Designing a nanobody against a Roseobacter stress tolerance protein

A glutamate flanked by two aspartates sits where a strand turns into a loop on the target, a NirD/YgiW/YdeI family stress tolerance protein from an unclassified Roseobacter. All structures and binding outcomes described here are computed predictions, not measurements.

The target sequence, possibly one domain of the protein, is: MKNGLWITCLLLAAPSTVFAGQTISAVEADSWVTVSGIVHQITDEDTFVLKDHTGQIPVYIGPNRMPVQQGMPVTVHGVVDDDFPREIYAKRIDGENGQSHTLDHQYD

The starting nanobody is: QVQLQESGGGLVQAGGSLRLSCAASERISSFKAVGWFRQAPGREREFLAQIKIKYGDMYYAESVKDRTTISRDNAKNTVYLEMNNLNADDTGIYFCAAATSYSYFTPESFDYWGQGTQVTVSS

This is the structural model for those sequences.
Amino acid sequence: MKNGLWITCLLLAAPSTVFAGQTISAVEADSWVTVSGIVHQITDEDTFVLKDHTGQIPVYIGPNRMPVQQGMPVTVHGVVDDDFPREIYAKRIDGENGQSHTLDHQYD
Amino acid sequence: QVQLQESGGGLVQAGGSLRLSCAASERISSFKAVGWFRQAPGREREFLAQIKIKYGDMYYAESVKDRTTISRDNAKNTVYLEMNNLNADDTGIYFCAAATSYSYFTPESFDYWGQGTQVTVSS
């Protein structure tokens, strides 16, 4: 004998476009970040500008071959420095189709 | 305004080492990069090494990377170049240079230059 009281939980199927990381405007100094965006510009042999809908941030890759091109969508994993203007010291860059570039650390 | 002063040049025996200093008139933290170039007689200025000041990463020309070290001392506002196993082809004028914006491995990317110091390698 069953009481058929169905608890209809209204699951808000929130679009789980949870960015696994932060937006550029939300990054904090001295923190590990994961930020996705488009390569807006390559500004130096070791630096490019990452852009998302909230802003832009320079990404420093150190003495590594530039693994990205302008217009390329990427996810950057690294540490935001404690200076102004803020910059990401990149440790890994993930590109399209699961490509991943781990960056060497020459200064520790 | 900004002044860079090289020191440590002179006569060196083949197989020996050079150790150059570049003293800056401003804190080196005001630069993006400090680097070393050299110019042999009749040749163009050649990139040797640079250090990116903010993070301290070091960059070397492929032809010299195995025997060259760039370093810095922030307290002394000084950048150093050490090069070992010298030969006659290392004779030339050695220049310190600093960049305040983006840098590239070419002389055109550097905004400030020292006077240069002569290094002569005798056999």

Residues are numbered sequentially along each chain, without an antibody numbering scheme. Mutations always belong to the nanobody, which begins with no reliably predicted position on the target.

Trial 1 changes Lys32 to Arg in CDR1, Lys54 to Arg in CDR2 and Ser101 to Asn in CDR3. Predicted binding is stronger, and a defined complex appears. Arg32 hydrogen-bonds to target Thr47 and forms a salt bridge with Glu87. Arg54 pairs with target Asp81 and Glu87, rests against Asp83 and hydrogen-bonds to the backbone of Asp83 and Pro85. Asn101 finds no lasting partner. Arginine's broad charged tip plausibly suits these acids, but no mutation can be credited alone. All three are carried forward.

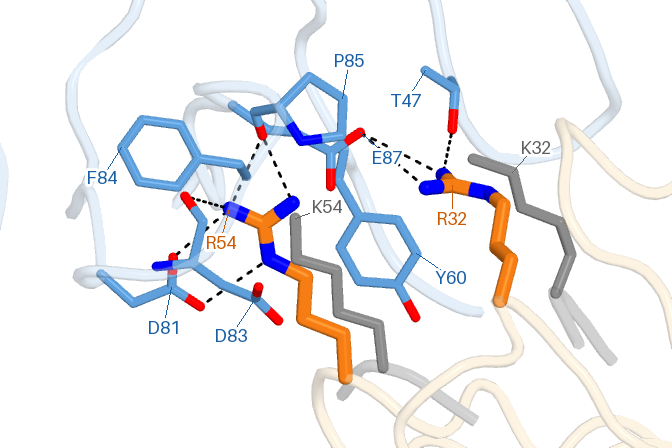
Lys54 to Arg and Lys32 to Arg, with old side chains gray, new ones orange and target residues, including Thr47, Asp81 and Glu87, blue. Each close-up shows one of several predicted models, with close polar atoms joined by dashes; some don't hold up in repeat predictions, and the text doesn't count them.

Trial 2 changes Gly56 to Tyr in CDR2, and predicted affinity falls relative to the best design so far. The glycine only grazes target Tyr107, yet the variant cannot be placed reliably. Contacts explain little here; the loop may need glycine's flexibility.

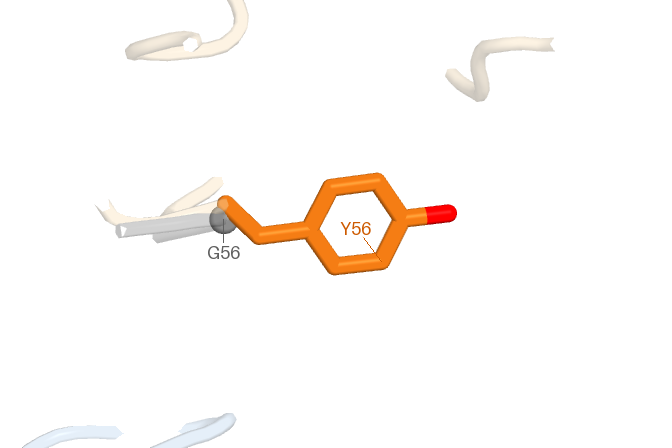
Gly56 to Tyr, with no target residue near enough to draw.

Trial 3, Asp57 to Glu in CDR2, is predicted to weaken binding greatly. The aspartate hydrogen-bonds to target Tyr60 and lies against that residue and Pro63. Glutamate keeps the charge but leaves no dependable complex, suggesting that side-chain length matters.

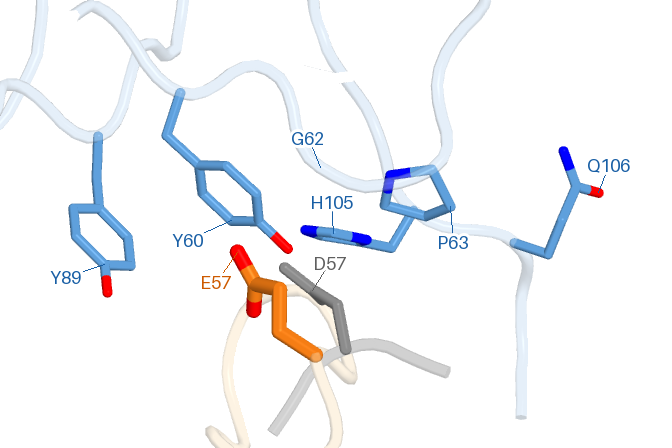
Asp57 to Glu near target Tyr60 and Pro63.

In trial 4, Arg54 to Glu, predicted affinity falls sharply. A negative charge replaces the partner of target Asp81 and Glu87, and repulsion may be why the complex becomes uncertain.

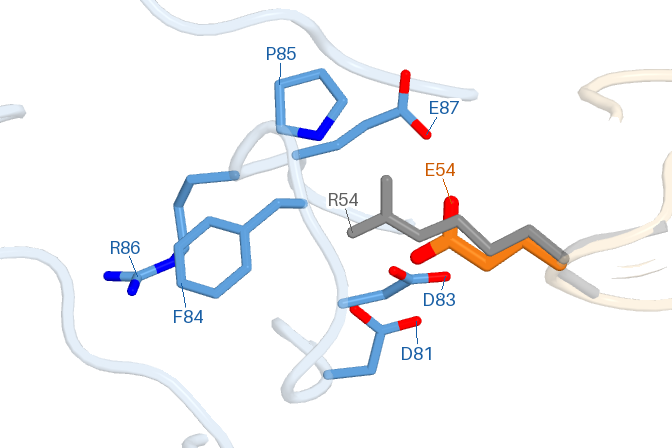
Arg54 to Glu, overlaid on the earlier pose, with target Asp81, Asp83 and Glu87.

Trial 5 changes Arg54 to Leu, and predicted binding is much weaker, with no settled pose. Leucine brings no repelling charge, but it can form neither arginine's salt bridges nor its hydrogen bonds to the target backbone. This acidic loop therefore seems to need a positive partner.

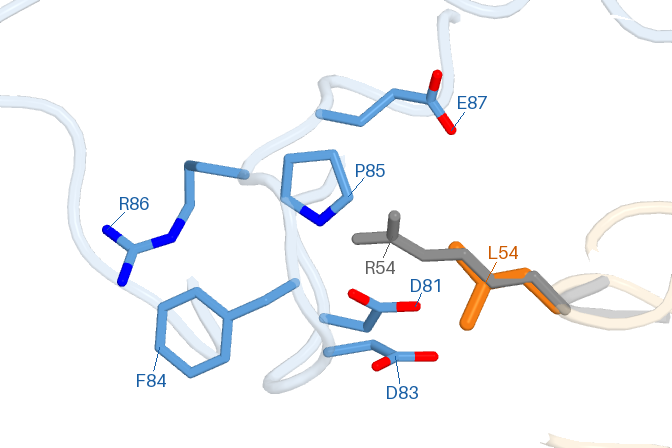
Arg54 to Leu, overlaid on the earlier pose, with target Asp81, Pro85 and Glu87.

Trial 6, Tyr59 to Ser in CDR2, is expected to reduce affinity greatly. The tyrosine hydrogen-bonds to target Asp46 and Tyr60 while covering Asp46, Gly62 and Pro63. Serine retains a hydroxyl but is probably too short to do either job, and the placement becomes unreliable.

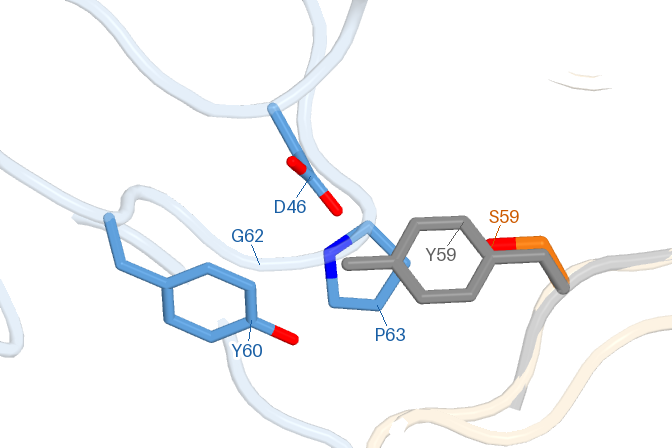
Tyr59 to Ser, overlaid on the earlier pose, with target Asp46, Tyr60 and Pro63.

With Asp57 to Trp in trial 7, predicted affinity drops steeply and no clear complex forms. A bulky ring replaces the small hydrogen-bonding partner of target Tyr60. Like the glutamate result, this suggests a spot that fits aspartate closely.

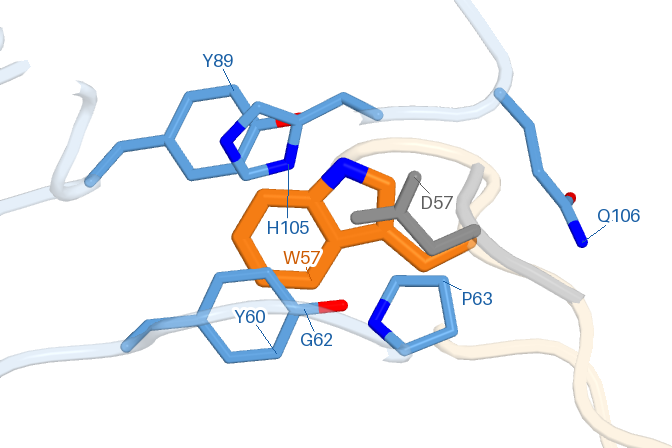
Asp57 to Trp, overlaid on the earlier pose, with target Tyr60, Pro63 and Tyr89.

Trial 8 combines Lys52 to Asp, Tyr55 to Phe and Asp57 to Asn, all in CDR2. Predicted binding is far weaker, and the pose is undefined. Lys52 had paired with target Asp46, and that charge is now reversed. Tyr55 had nestled against target Tyr60, Glu87 and Tyr89, hydrogen-bonding to Glu87, which phenylalanine's ring cannot do. Asn57 removes the charge beside target Tyr60. Any of these could contribute.

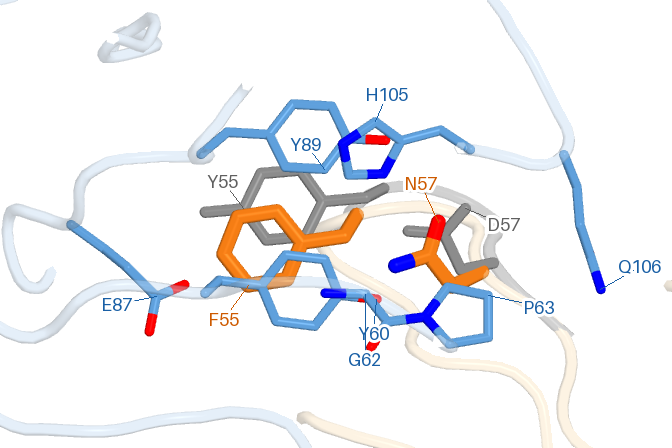
Asp57 to Asn and Tyr55 to Phe, overlaid on the earlier pose, with target Tyr60, Glu87 and Tyr89.

Trial 9, Phe105 to Met in CDR3, is predicted to strengthen binding. Both side chains lie against target Glu45, while the nanobody's Tyr102 gains contact with target Asp44. Flexible methionine may let the loop settle better, though the contacts barely explain the gain. Met105 is kept.

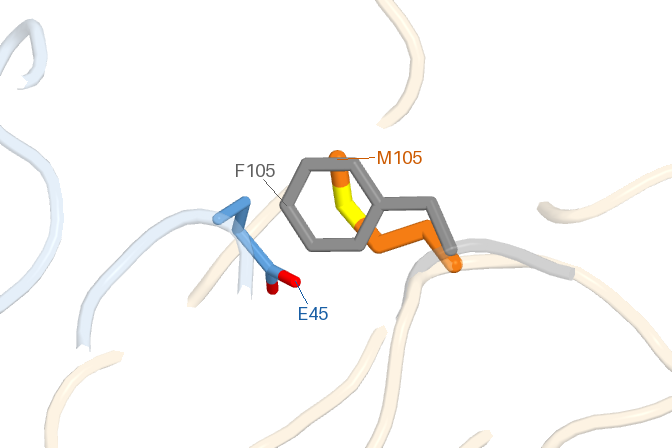
Phe105 to Met beside target Glu45.

Trial 10 changes Tyr104 to Trp in CDR3, and predicted affinity rises. Tyrosine touched target Thr43 and Asp44 and hydrogen-bonded to their backbone. Tryptophan keeps the bond to Thr43 and spreads from Ile42 through Glu45, so wider coverage of this strand is the likely benefit. Trp104 joins the best design so far.

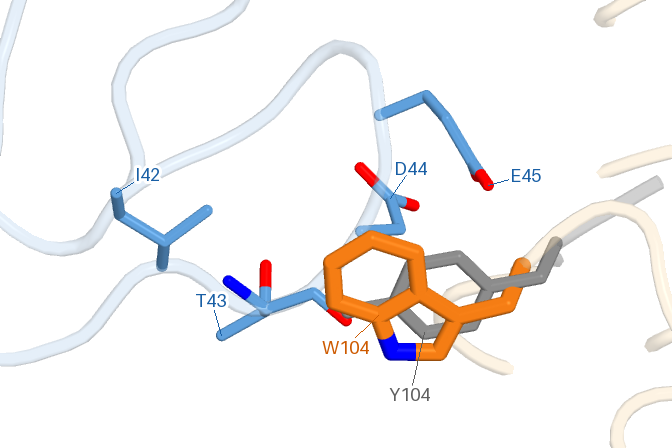
Tyr104 to Trp along target Ile42, Thr43, Asp44 and Glu45.

Trial 11, Tyr59 to Phe, is predicted to weaken binding severely. The ring still meets target Asp46 and Pro63, but the hydrogen bonds to Asp46 and Tyr60 disappear, as does contact with Gly62. The nanobody's Tyr102 also leaves target Thr47. Taken with the serine result, this suggests that position 59 needs both the hydroxyl and the ring that positions it.

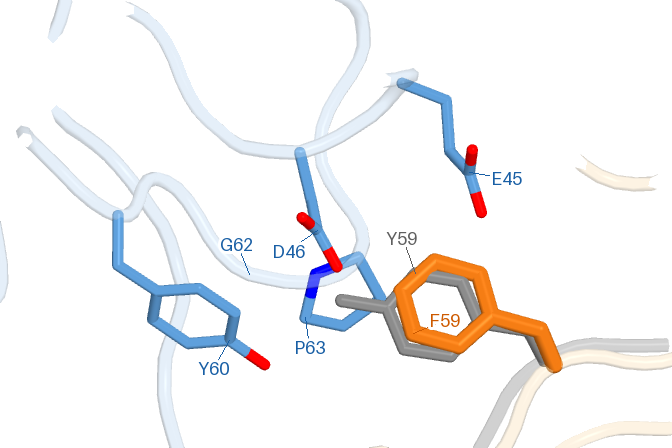
Tyr59 to Phe near target Asp46, Tyr60 and Pro63.

Trial 12 brings together Lys52 to Arg, Gly56 to Ala and Trp104 to Gly. Predicted affinity falls a long way, with no trustworthy pose. Lys52 had bridged target Asp44 and Asp46, Gly56 had brushed target Gln106, and Trp104 had covered the strand. Losing the large ring is a plausible cause, but the mutations cannot be judged separately.

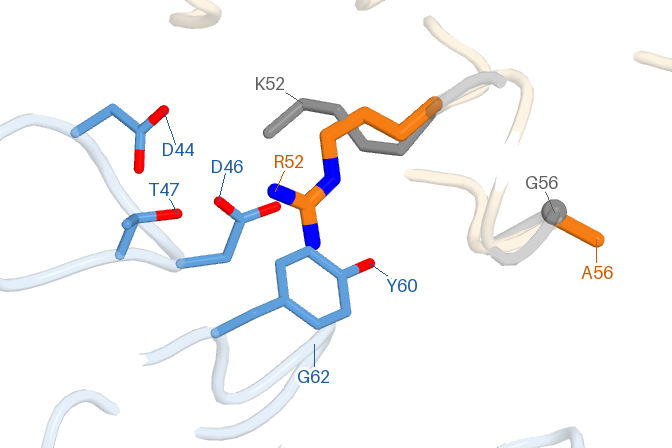
Lys52 to Arg and Gly56 to Ala, overlaid on the earlier pose, with target Asp44, Asp46 and Tyr60.

In trial 13, Tyr59 to Met, predicted binding is much weaker. Methionine touches target Glu45, Asp46 and Pro63 but lacks tyrosine's hydrogen bonds. Elsewhere, Arg54 gains packing and a salt bridge with target Glu87, and Gly56 makes a backbone hydrogen bond with target Asp108. These additions apparently cannot replace a well-placed hydroxyl.

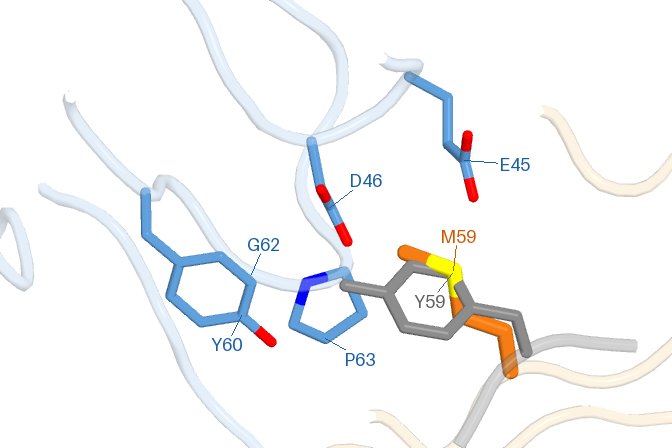
Tyr59 to Met near target Glu45, Asp46 and Pro63.

Trial 14, Tyr102 to Phe in CDR3, is expected to enhance affinity greatly. Tyrosine touched target Thr43, Asp44 and Thr47, whereas phenylalanine touches only Asp44. However, Arg32 trades target Glu87 for salt bridges with Asp44 and Asp46, and Lys52 gains one with Glu45. Removing the hydroxyl may let these positive residues engage the acidic turn more fully. Phe102 is carried forward.

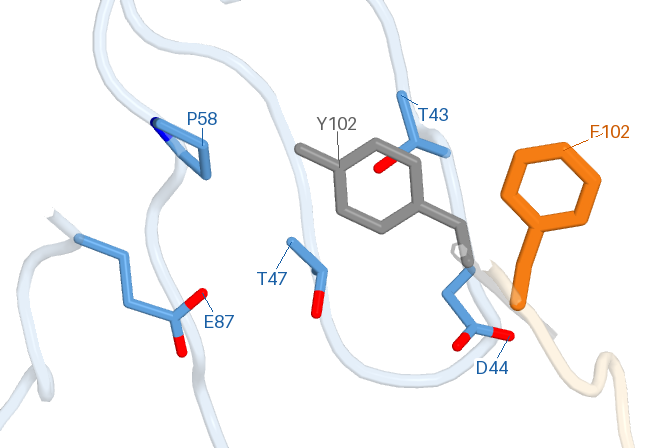
Tyr102 to Phe near target Thr43, Asp44 and Thr47.

Trial 15 changes Arg32 to His, and predicted affinity falls. The salt bridges to target Asp44 and Asp46 and the hydrogen bond to Thr47 give way to a hydrogen bond with Asp44. Histidine is shorter and mostly neutral, which probably makes it a poorer partner for clustered acids.

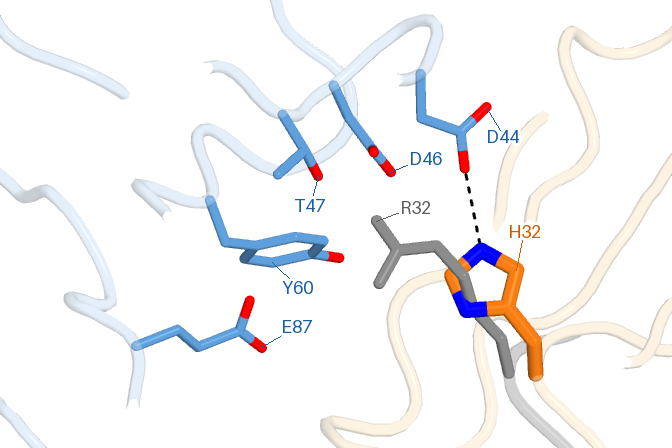
Arg32 to His near target Asp44, Asp46 and Thr47.

Trial 16, Phe102 to Arg, is expected to reduce affinity. Contact with target Asp44 is exchanged for a hydrogen bond to the backbone of Thr43, and the nanobody's Arg54 stops resting against target Glu87. The new charge forms no salt bridge, so this position seems better served by a nonpolar ring.

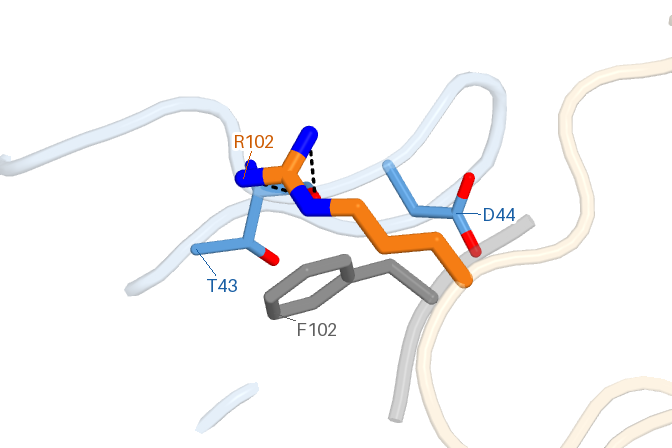
Phe102 to Arg near target Thr43 and Asp44.

Trial 17 combines Arg54 to Glu, Tyr55 to Asn and Gly56 to Leu. Predicted binding is far weaker, and the nanobody has no reliable placement. The partner of target Asp81 and Glu87 turns negative, the ring against Tyr60 and Tyr89 is gone, and leucine replaces a glycine that skimmed target Tyr107 and Asp108. Glu54 alone was very damaging in trial 4, so it may suffice to explain the result.

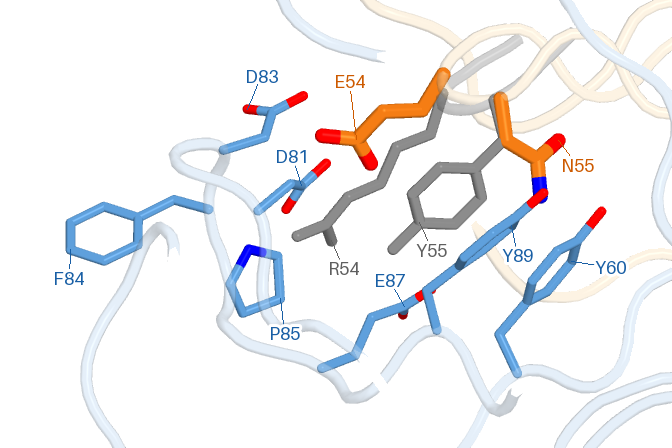
Arg54 to Glu and Tyr55 to Asn, overlaid on the earlier pose, with target Tyr60, Asp81, Glu87 and Tyr89.

The best design overall comes from trial 14 and carries Arg32, Arg54, Asn101, Phe102, Trp104 and Met105. Its modelled interface is well defined, and its predicted binding is far stronger than that of the starting nanobody.

Its sequence is: QVQLQESGGGLVQAGGSLRLSCAASERISSFRAVGWFRQAPGREREFLAQIKIRYGDMYYAESVKDRTTISRDNAKNTVYLEMNNLNADDTGIYFCAAATNFSWMTPESFDYWGQGTQVTVSS

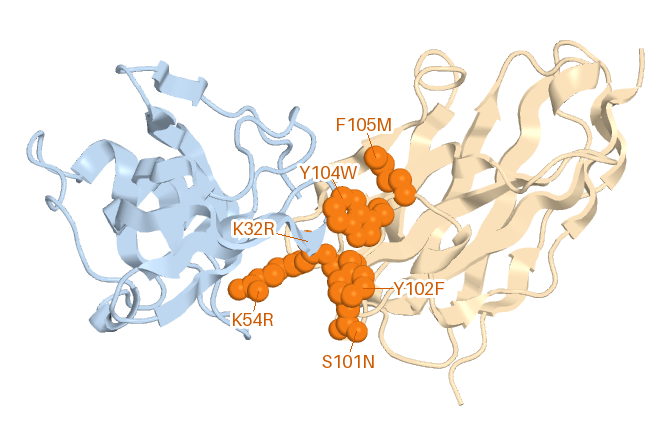
The whole final complex, with the target pale blue, the nanobody pale orange and side chains that differ from the start as orange spheres.

The predictions favor a binder that meets two acidic patches with positive charge: Arg32 and Lys52 at the target's Asp44 to Asp46 turn, and Arg54 at target Asp81 and Glu87. Around target Tyr60, they favor the short Asp57 and a tyrosine at 59, with both ring and hydroxyl. Tyr55 also sits there, though it is never tested alone. Along target Ile42 to Glu45, they favor a broad tryptophan at 104, a nonpolar phenylalanine at 102 and methionine at 105. The nanobody's Gln50, Ser103 and Met58 add hydrogen bonds but go untested. The predictions argue against losing the positive charge at 32 or 54, adding bulk at 56 or 57, replacing Tyr59, or placing a polar tip at 102.